Designing a nanobody against an ankyrin repeat protein

The starting design is a 116-residue nanobody that sits with its CDR2 and CDR3 loops against the last helices and neighbouring loops of its target, an ankyrin repeat domain-containing protein from Alphaproteobacteria.

Starting nanobody: EVQLVESGGGLVQAGGSLRLSCAASGSTLSDYNTGWYRQAPGKQRVVVASIFINGRLYYSNSVKGRFTISRDNAKNTVYLQMNSLKPEDTAVYYCWLIVTDETEYWGQGTQVTVSS

Target: MNPVTQKLTQHLGNLVMIRNNMAKVIARIVENEDFEALAALVDTNYDVEKVLANAVLSGKTEIVDSFVNAGWNIEVPLRKGDTLLEIASKIPGNAKMINHLAAKLSPTPL

The two are predicted to dock like this:
């Protein structure tokens, strides 16, 4: 398999996994009766990635936690290519969110 | 007290290069998230490049492939190598450091002006 085909196959596999994870996360948010996260989902027409990007840019760590607890994998870049940590670093004054996300990405050494 | 001191700004012609430095005192840069922001006239301060504590690097789309962020831990200094400079890169460049959830430090800024 040539290198270009390998990269495309990996990218398509990642997109499918992201979509399946979104459905699982939405179902868990409904099951948890997390009305703040549900309202955010409605506001974005159920676009989990847009909910998370907005929460990160506004410093709403509670919303980020709702989706992570529901199964969202914050190590996977969003469709636009940035991870949540990278999005958080785009604006000044977002120290709490940056620390919050970085701690989730870096396992604590023993 | 944490202090961040930027240097290396100046006037350069389009296509040129500059290397910015940010020397830190009162804190160890390698323990925290750090990076560079810039503010063009009349615009908001926006991220240019970051070094995260997990070792990951970030570059904004406008600078990818042209700018390189690095850190020298022995000198407690973060650098921004800026190549292939364009007039739209004209801005005040700020070094930035997060120490706690409530505490972020900024340098005084260094002016970069790119003439066409």
């Amino acid at each position: 398999m040539n290198p270009v085909t390998q990269k495309l196959t990996q990218h398509l596999g990642n997109l499918v996994m992201i979509r399946n994870n979104m459905a699982k996360v939405i179902a868990r948010i409904v099951e948890n009766e997390d009305f703040e996260a549900l309202a955010a989902l409605v506001d974005t027409n159920y676009d989990v990635e847009k909910v998370l990007a907005n929460a990160v840019l506004s410093g709403k760590t509670e919303i980020v936690d709702s989706f992570v607890n529901a199964g969202w994998n914050i190590e996977v870049p969003l469709r636009k290519g940035d991870t949540l940590l990278e999005i958080a670093s785009k604006i000044p004054g977002n120290a709490k969110m940056i620390n919050h996300l970085a701690a989730k990405l870096s396992p604590t050494p023993l | 007290e944490v202090q961040l001191v930027e240097s290396g700004g100046g006037l350069v012609q389009a296509g040129g290069s500059l290397r910015l430095s940010c020397a830190a005192s009162g804190s160890t840069l390698s323990d925290y998230n750090t990076g560079w922001y810039r503010q063009a006239p009349g615009k908001q301060r926006v991220v240019v490049a970051s070094i995260f504590i997990n070792g990951r690097l970030y570059y904004s789309n406008s600078v990818k492939g042209r700018f390189t962020i690095s850190r020298d831990n022995a000198k407690n200094t973060v650098y921004l190598q800026m190549n292939s400079l364009k007039p739209e890169d004209t801005a005040v460049y700020y070094c930035w450091l997060i120490v706690t959830d409530e505490t972020e430090y900024w340098g005084q800024g260094t002016q970069v002006t790119v003439s066409s």

Every structure here is a prediction, and every effect on binding is computed from those structures, not measured. Numbering runs sequentially along each chain, not by an antibody scheme.

In the binder's CDR2, Phe52 and Tyr58 rest on target Leu85 and Glu86, and Arg56 forms a salt bridge with target Glu75. Framework Val47 meets target Ser89. In CDR3, Trp96 and Ile98 lie against the target's own Ile98, while Asp101 and Glu104 supply hydrogen bonds.

1. What happens if we change the binder's aspartate 101 to phenylalanine? Predicted affinity is lower. The aspartate lies against target Lys96, pairs backbones with it and hydrogen-bonds to target Asn99. The variant has no reliable pose, perhaps because a phenyl ring cannot replace a polar partner for Asn99.

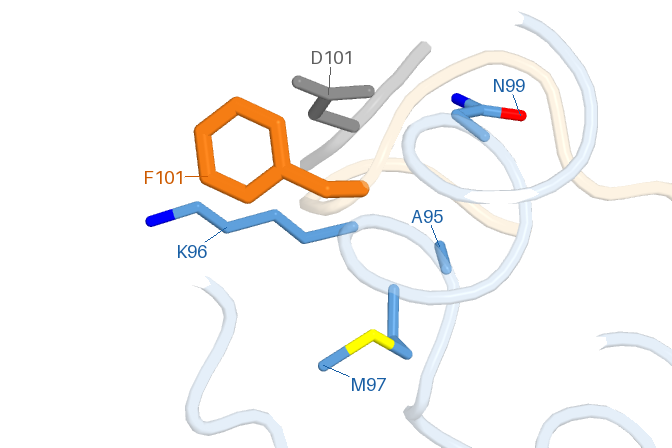
Aspartate 101 (gray) to phenylalanine (orange), overlaid on the earlier pose, with target Lys96 and Asn99 in blue. Each close-up shows one of several predicted models, with close polar atoms joined by dashes; the description keeps to bonds found in a majority of the models.

2. What about tyrosine 58 to phenylalanine together with isoleucine 98 to tyrosine? The calculation disfavors the pair. Tyr58 originally touches target Glu86, and binder Ile98 fits against target Ala95 and Ile98. The variant cannot be placed with confidence, so crowding by the new tyrosine is only a guess.

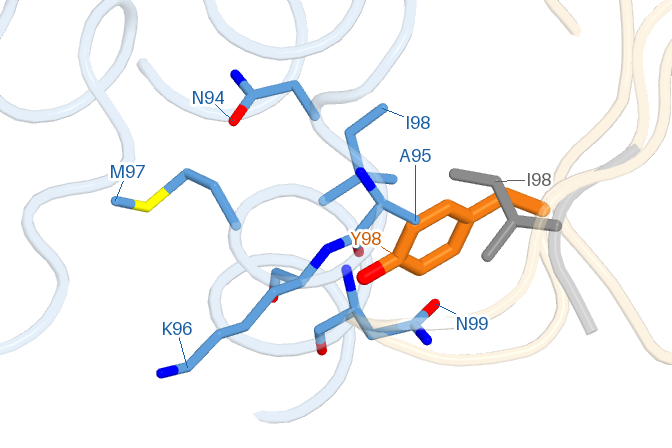
Isoleucine 98 to tyrosine, overlaid on the earlier pose near target Ala95 and Ile98.

3. How does phenylalanine 52 to asparagine fare? It lowers predicted affinity. The ring lies on target Leu85, and without it no dependable pose emerges. A small polar amide is probably a poor companion for leucine.

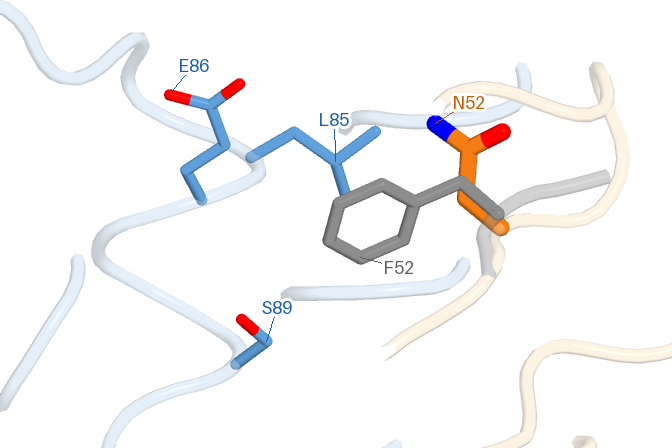
Phenylalanine 52 to asparagine, overlaid on the earlier pose near target Leu85.

4. And phenylalanine 52 to valine, with glutamate 104 to aspartate? This is disfavored too, and the binder's placement is uncertain. Both side chains get shorter, so valine may fall short of target Leu85, or aspartate may miss the glutamate's hydrogen bond to the backbone of target Gly93.

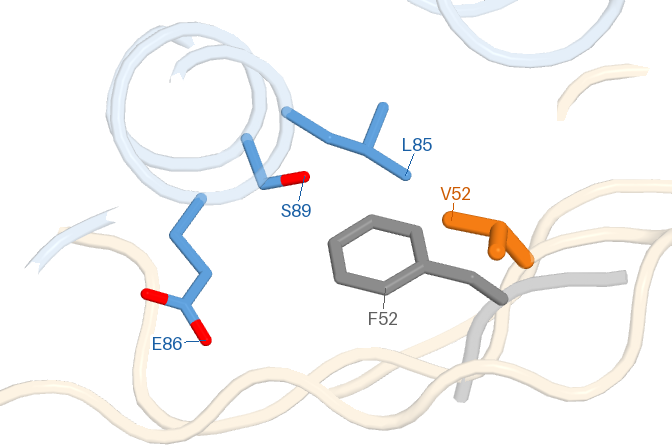
Phenylalanine 52 to valine, beside target Leu85, Glu86 and Ser89.

5. What does glutamate 102 to asparagine do? Predicted affinity is higher, and this becomes the running best. The glutamate has no consistent partner, whereas asparagine nestles against target Ala95 and Lys96 and hydrogen-bonds to Asn99. Binder Asp101 gives up its contacts, but the backbone of binder Val99 now bonds to target Asn99, and binder Glu104 to the backbone of target Asn94 and Ala95. A short, neutral amide seems to let CDR3 settle against the start of this helix.

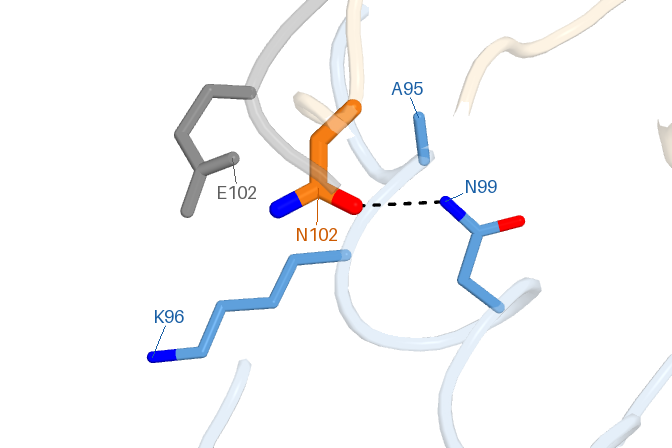
Glutamate 102 to asparagine, beside target Ala95, Lys96 and Asn99.

6. What if we now take asparagine 102 to phenylalanine? Predicted affinity drops, and no trustworthy pose remains. The ring cannot make asparagine's hydrogen bond to target Asn99 and may be too bulky beside Ala95 and Lys96.

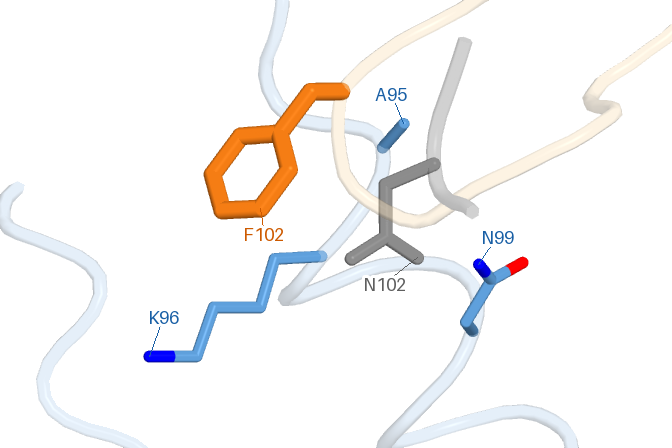
Asparagine 102 to phenylalanine, beside target Ala95, Lys96 and Asn99.

7. How about asparagine 102 to leucine? The calculation strongly disfavors it and finds no convincing placement. Leucine is close to asparagine in size and branching, which suggests that the amide's bond to target Asn99 matters beyond simply filling space.

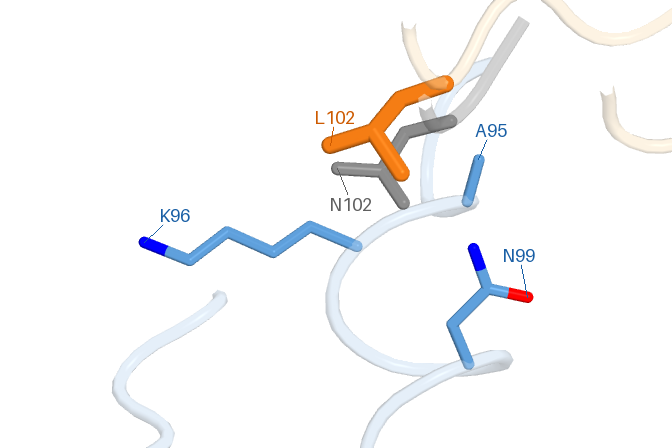
Asparagine 102 to leucine, beside target Ala95, Lys96 and Asn99.

8. What follows from changing asparagine 54 to lysine? Predicted affinity rises, and the change joins the running best. The asparagine hydrogen-bonds to the backbone of target Ala102 and Leu105. Lysine bonds to the backbone of Ala103 and Leu105, lies along Leu105 and uses its own backbone to bond with target Thr108. Binder Ile53 also comes to rest on target Ala102. The long, positive side chain plausibly suits the exposed carbonyls where the helix ends.

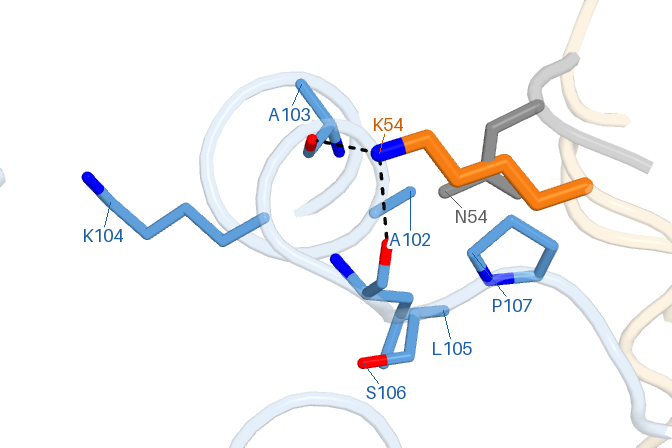
Asparagine 54 to lysine, beside target Ala102, Ala103 and Leu105.

9. What of asparagine 33 to glycine with glutamate 104 to valine? Predicted affinity is much lower, with no reliable pose. Asn33, in CDR1, touches target Ile98 and bonds to Asn99, while Glu104 bonds to the target backbone from Gly93 to Ala95. Both polar side chains vanish together, so we cannot divide the blame.

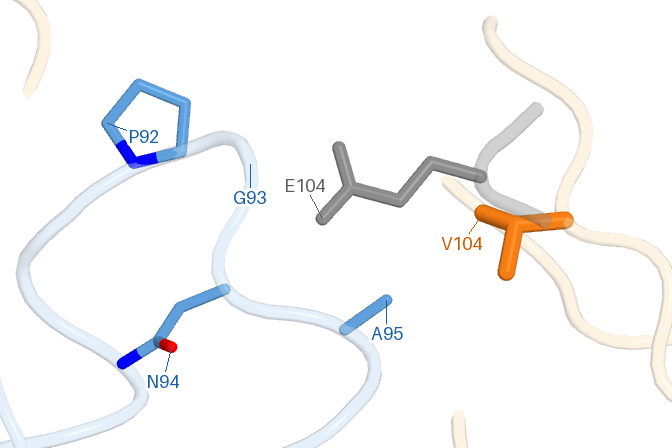
Glutamate 104 to valine, overlaid on the earlier pose near target Gly93, Asn94 and Ala95.

10. Where does asparagine 102 to threonine lead? It is heavily disfavored by the calculation. Threonine keeps no lasting hold on target Ala95, Lys96 or Asn99, and the binder shifts. Its Tyr37 and Val47 rearrange around target Ser89, and its Asn33 leaves target Ile98. Polarity is apparently not enough without asparagine's reach and shape.

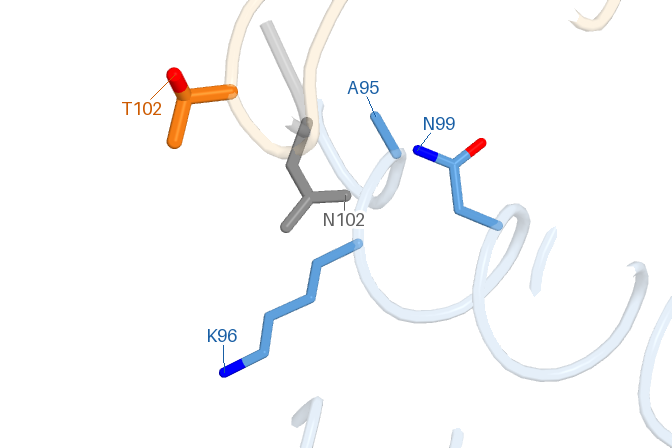
Asparagine 102 to threonine, with target Ala95, Lys96 and Asn99.

11. What would you expect from isoleucine 98 to glutamine? Predicted affinity falls sharply, and the pose becomes uncertain. The isoleucine covers target Ala95 and Ile98, nonpolar side chains that would presumably offer a buried amide nothing in exchange for the water it sheds.

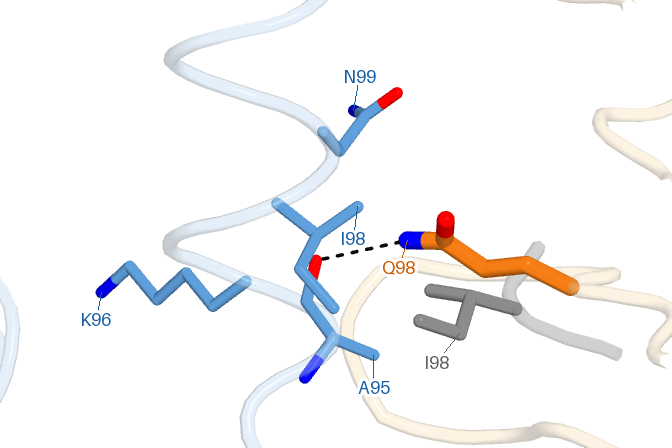
Isoleucine 98 to glutamine, beside target Ala95 and Ile98.

12. How does glutamate 104 to histidine compare? Its predicted affinity is far lower. Histidine only grazes target Gly93, Asn94 and Ala95, where glutamate bonds to the backbone, and binder Tyr37 loses its bond to target Ser89. A carboxylate probably suits this spot because backbone NH groups lie exposed at the start of a helix.

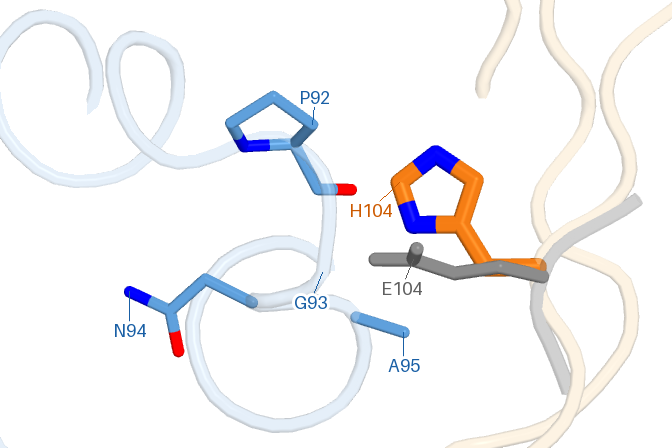
Glutamate 104 to histidine, beside target Gly93, Asn94 and Ala95.

13. Suppose we combine arginine 56 to serine with isoleucine 98 to valine? The calculation disfavors the combination. Arginine pairs with target Glu75, leans on Leu105 and bonds to Ser106 and Thr108; serine loses the salt bridge and hardly reaches the others. Valine keeps target Ala95 but loses target Ile98. Either shortening could account for the result.

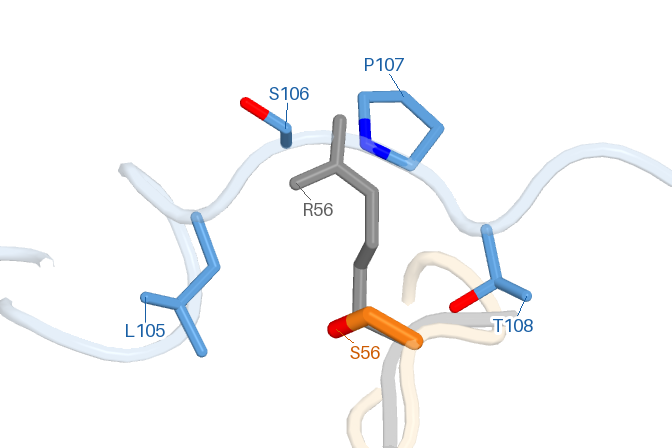
Arginine 56 to serine, with the old binder overlaid on the new pose near target Leu105, Ser106 and Thr108.

14. What about isoleucine 53 to leucine with tyrosine 58 to isoleucine? The calculation favors this pair, and both enter the running best. Position 53 touches target Ala102 as before, while Ile58 keeps the tyrosine's contact with target Glu86 and adds Leu85, a natural partner for an aliphatic side chain. In the framework, Arg45 gains contact with target Pro92 and Val47 a backbone bond to target Lys90. This round alone cannot tell us which change matters.

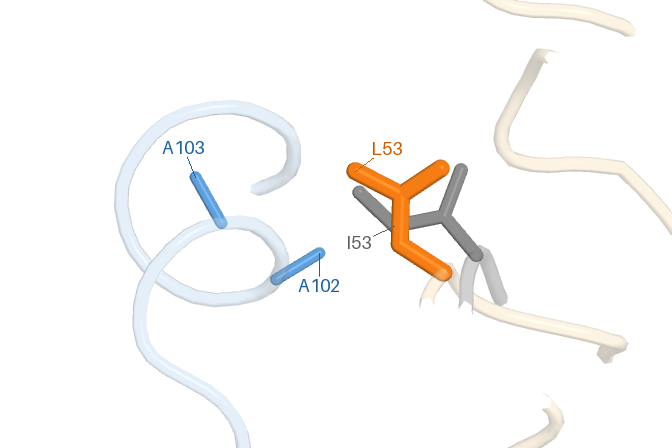
Isoleucine 53 to leucine, beside target Ala102 and Ala103.

15. How do asparagine 33 to lysine and asparagine 102 to glutamate fare together? Predicted affinity is much lower, and the binder has no clear placement. Both asparagines hydrogen-bond to target Asn99, and longer, charged replacements may not fit around it. Round 5 already points against glutamate, but the lysine's share is unknown.

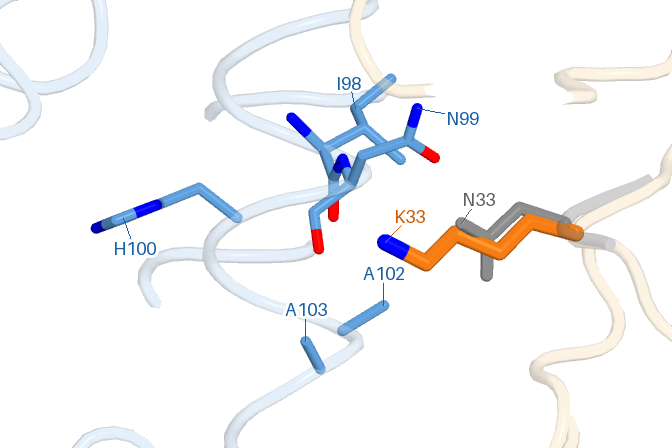
Asparagine 33 to lysine, overlaid on the earlier pose near target Ile98 and Asn99.

16. And leucine 53 to arginine, with glutamate 104 to glycine? The pair is strongly disfavored, leaving no credible pose. Arginine puts a charge where leucine meets target Ala102, and glycine removes the carboxylate that bonds to target Gly93 and Ala95. The second loss echoes round 12, though both may contribute.

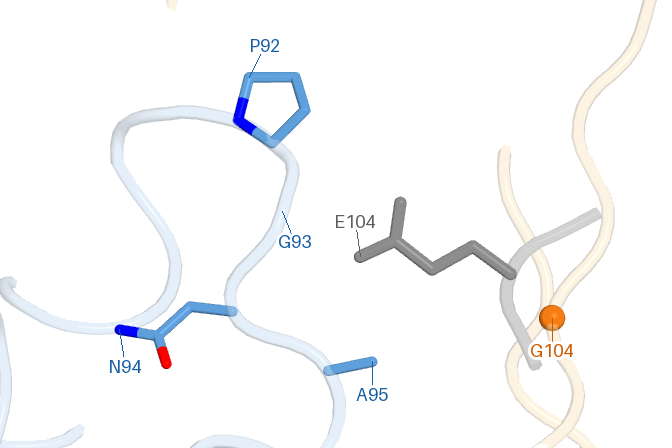
Glutamate 104 to glycine, overlaid on the earlier pose near target Gly93 and Ala95.

17. What if we return leucine 53 to isoleucine? Predicted affinity is essentially unchanged, and the running best keeps leucine. Both residues touch target Ala102, with isoleucine also reaching Ala103. Since they appear interchangeable, the gain in round 14 most likely belongs to Ile58.

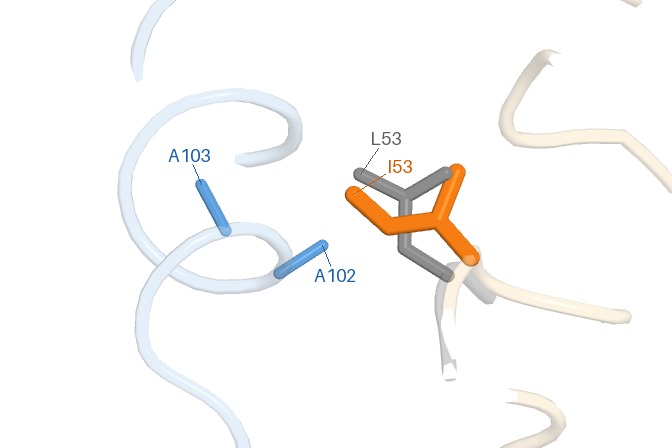
Leucine 53 to isoleucine, beside target Ala102 and Ala103.

18. What does glycine 55 to threonine bring? It brings lower predicted affinity. Glycine bonds to target Thr108 through its backbone; threonine also bonds to that residue and presses against it and Pro109. However, binder Lys54 loses its bonds to target Ala103 and Leu105, and binder Asn33 leaves target Ile98. The added side chain seems to cost more elsewhere than it earns locally.

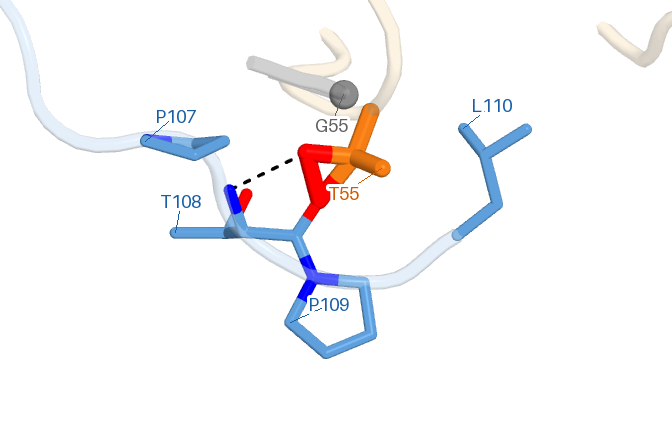
Glycine 55 to threonine, beside target Thr108 and Pro109.

19. How does isoleucine 98 to phenylalanine turn out? Predicted affinity is far lower, although the ring still touches target Ala95 and Ile98. Elsewhere, binder Asn33 loses target Ile98, binder Tyr37 loses target Ile91, and binder Val47 loses its backbone bond to target Lys90. The larger ring may wedge the surfaces apart, though the contacts only partly explain so large a drop.

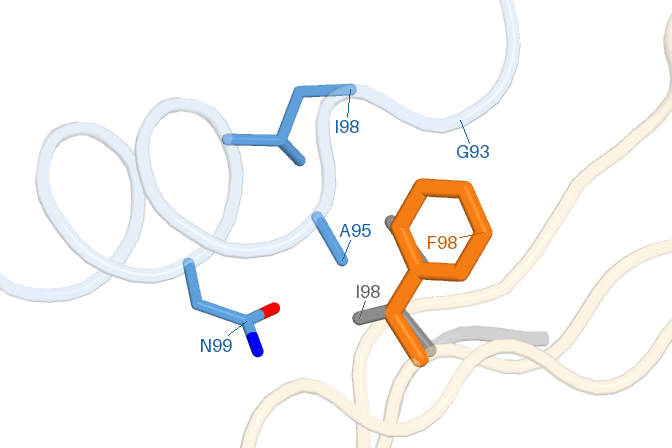
Isoleucine 98 to phenylalanine, beside target Ala95 and Ile98.

The best design overall comes from round 14, carrying glutamate 102 to asparagine, asparagine 54 to lysine, isoleucine 53 to leucine and tyrosine 58 to isoleucine. Its predicted affinity is much higher than that of the starting design, and its interface is modelled with moderate confidence.

Final nanobody: EVQLVESGGGLVQAGGSLRLSCAASGSTLSDYNTGWYRQAPGKQRVVVASIFLKGRLIYSNSVKGRFTISRDNAKNTVYLQMNSLKPEDTAVYYCWLIVTDNTEYWGQGTQVTVSS

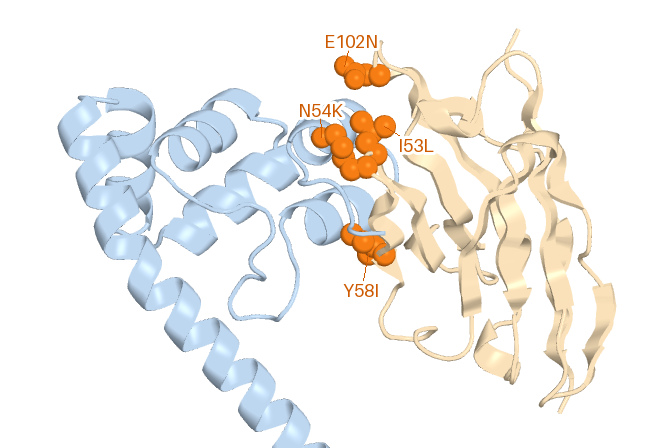
The final complex, with the target pale blue, the binder pale orange and the changed side chains as orange spheres.

So what does this target want from a binder? In CDR3, the predictions favor asparagine at 102 to bond with target Asn99, glutamate at 104 to meet the backbone at the start of that helix, and a medium-sized hydrophobe, isoleucine, at 98. In CDR2, they favor lysine at 54 for the helix's other end, glycine at 55, leucine or isoleucine at 53, and Phe52 and Ile58 over target Leu85. Binder Asn33 and Arg56 look worth keeping, although they are tested only in paired changes.

The calculation disfavors hydrophobic residues at binder positions 101 and 102, threonine or glutamate at 102, polar or aromatic residues at 98, smaller residues at 52 and replacement of Glu104. It also argues against added bulk that makes a local contact at the expense of hydrogen bonds nearby.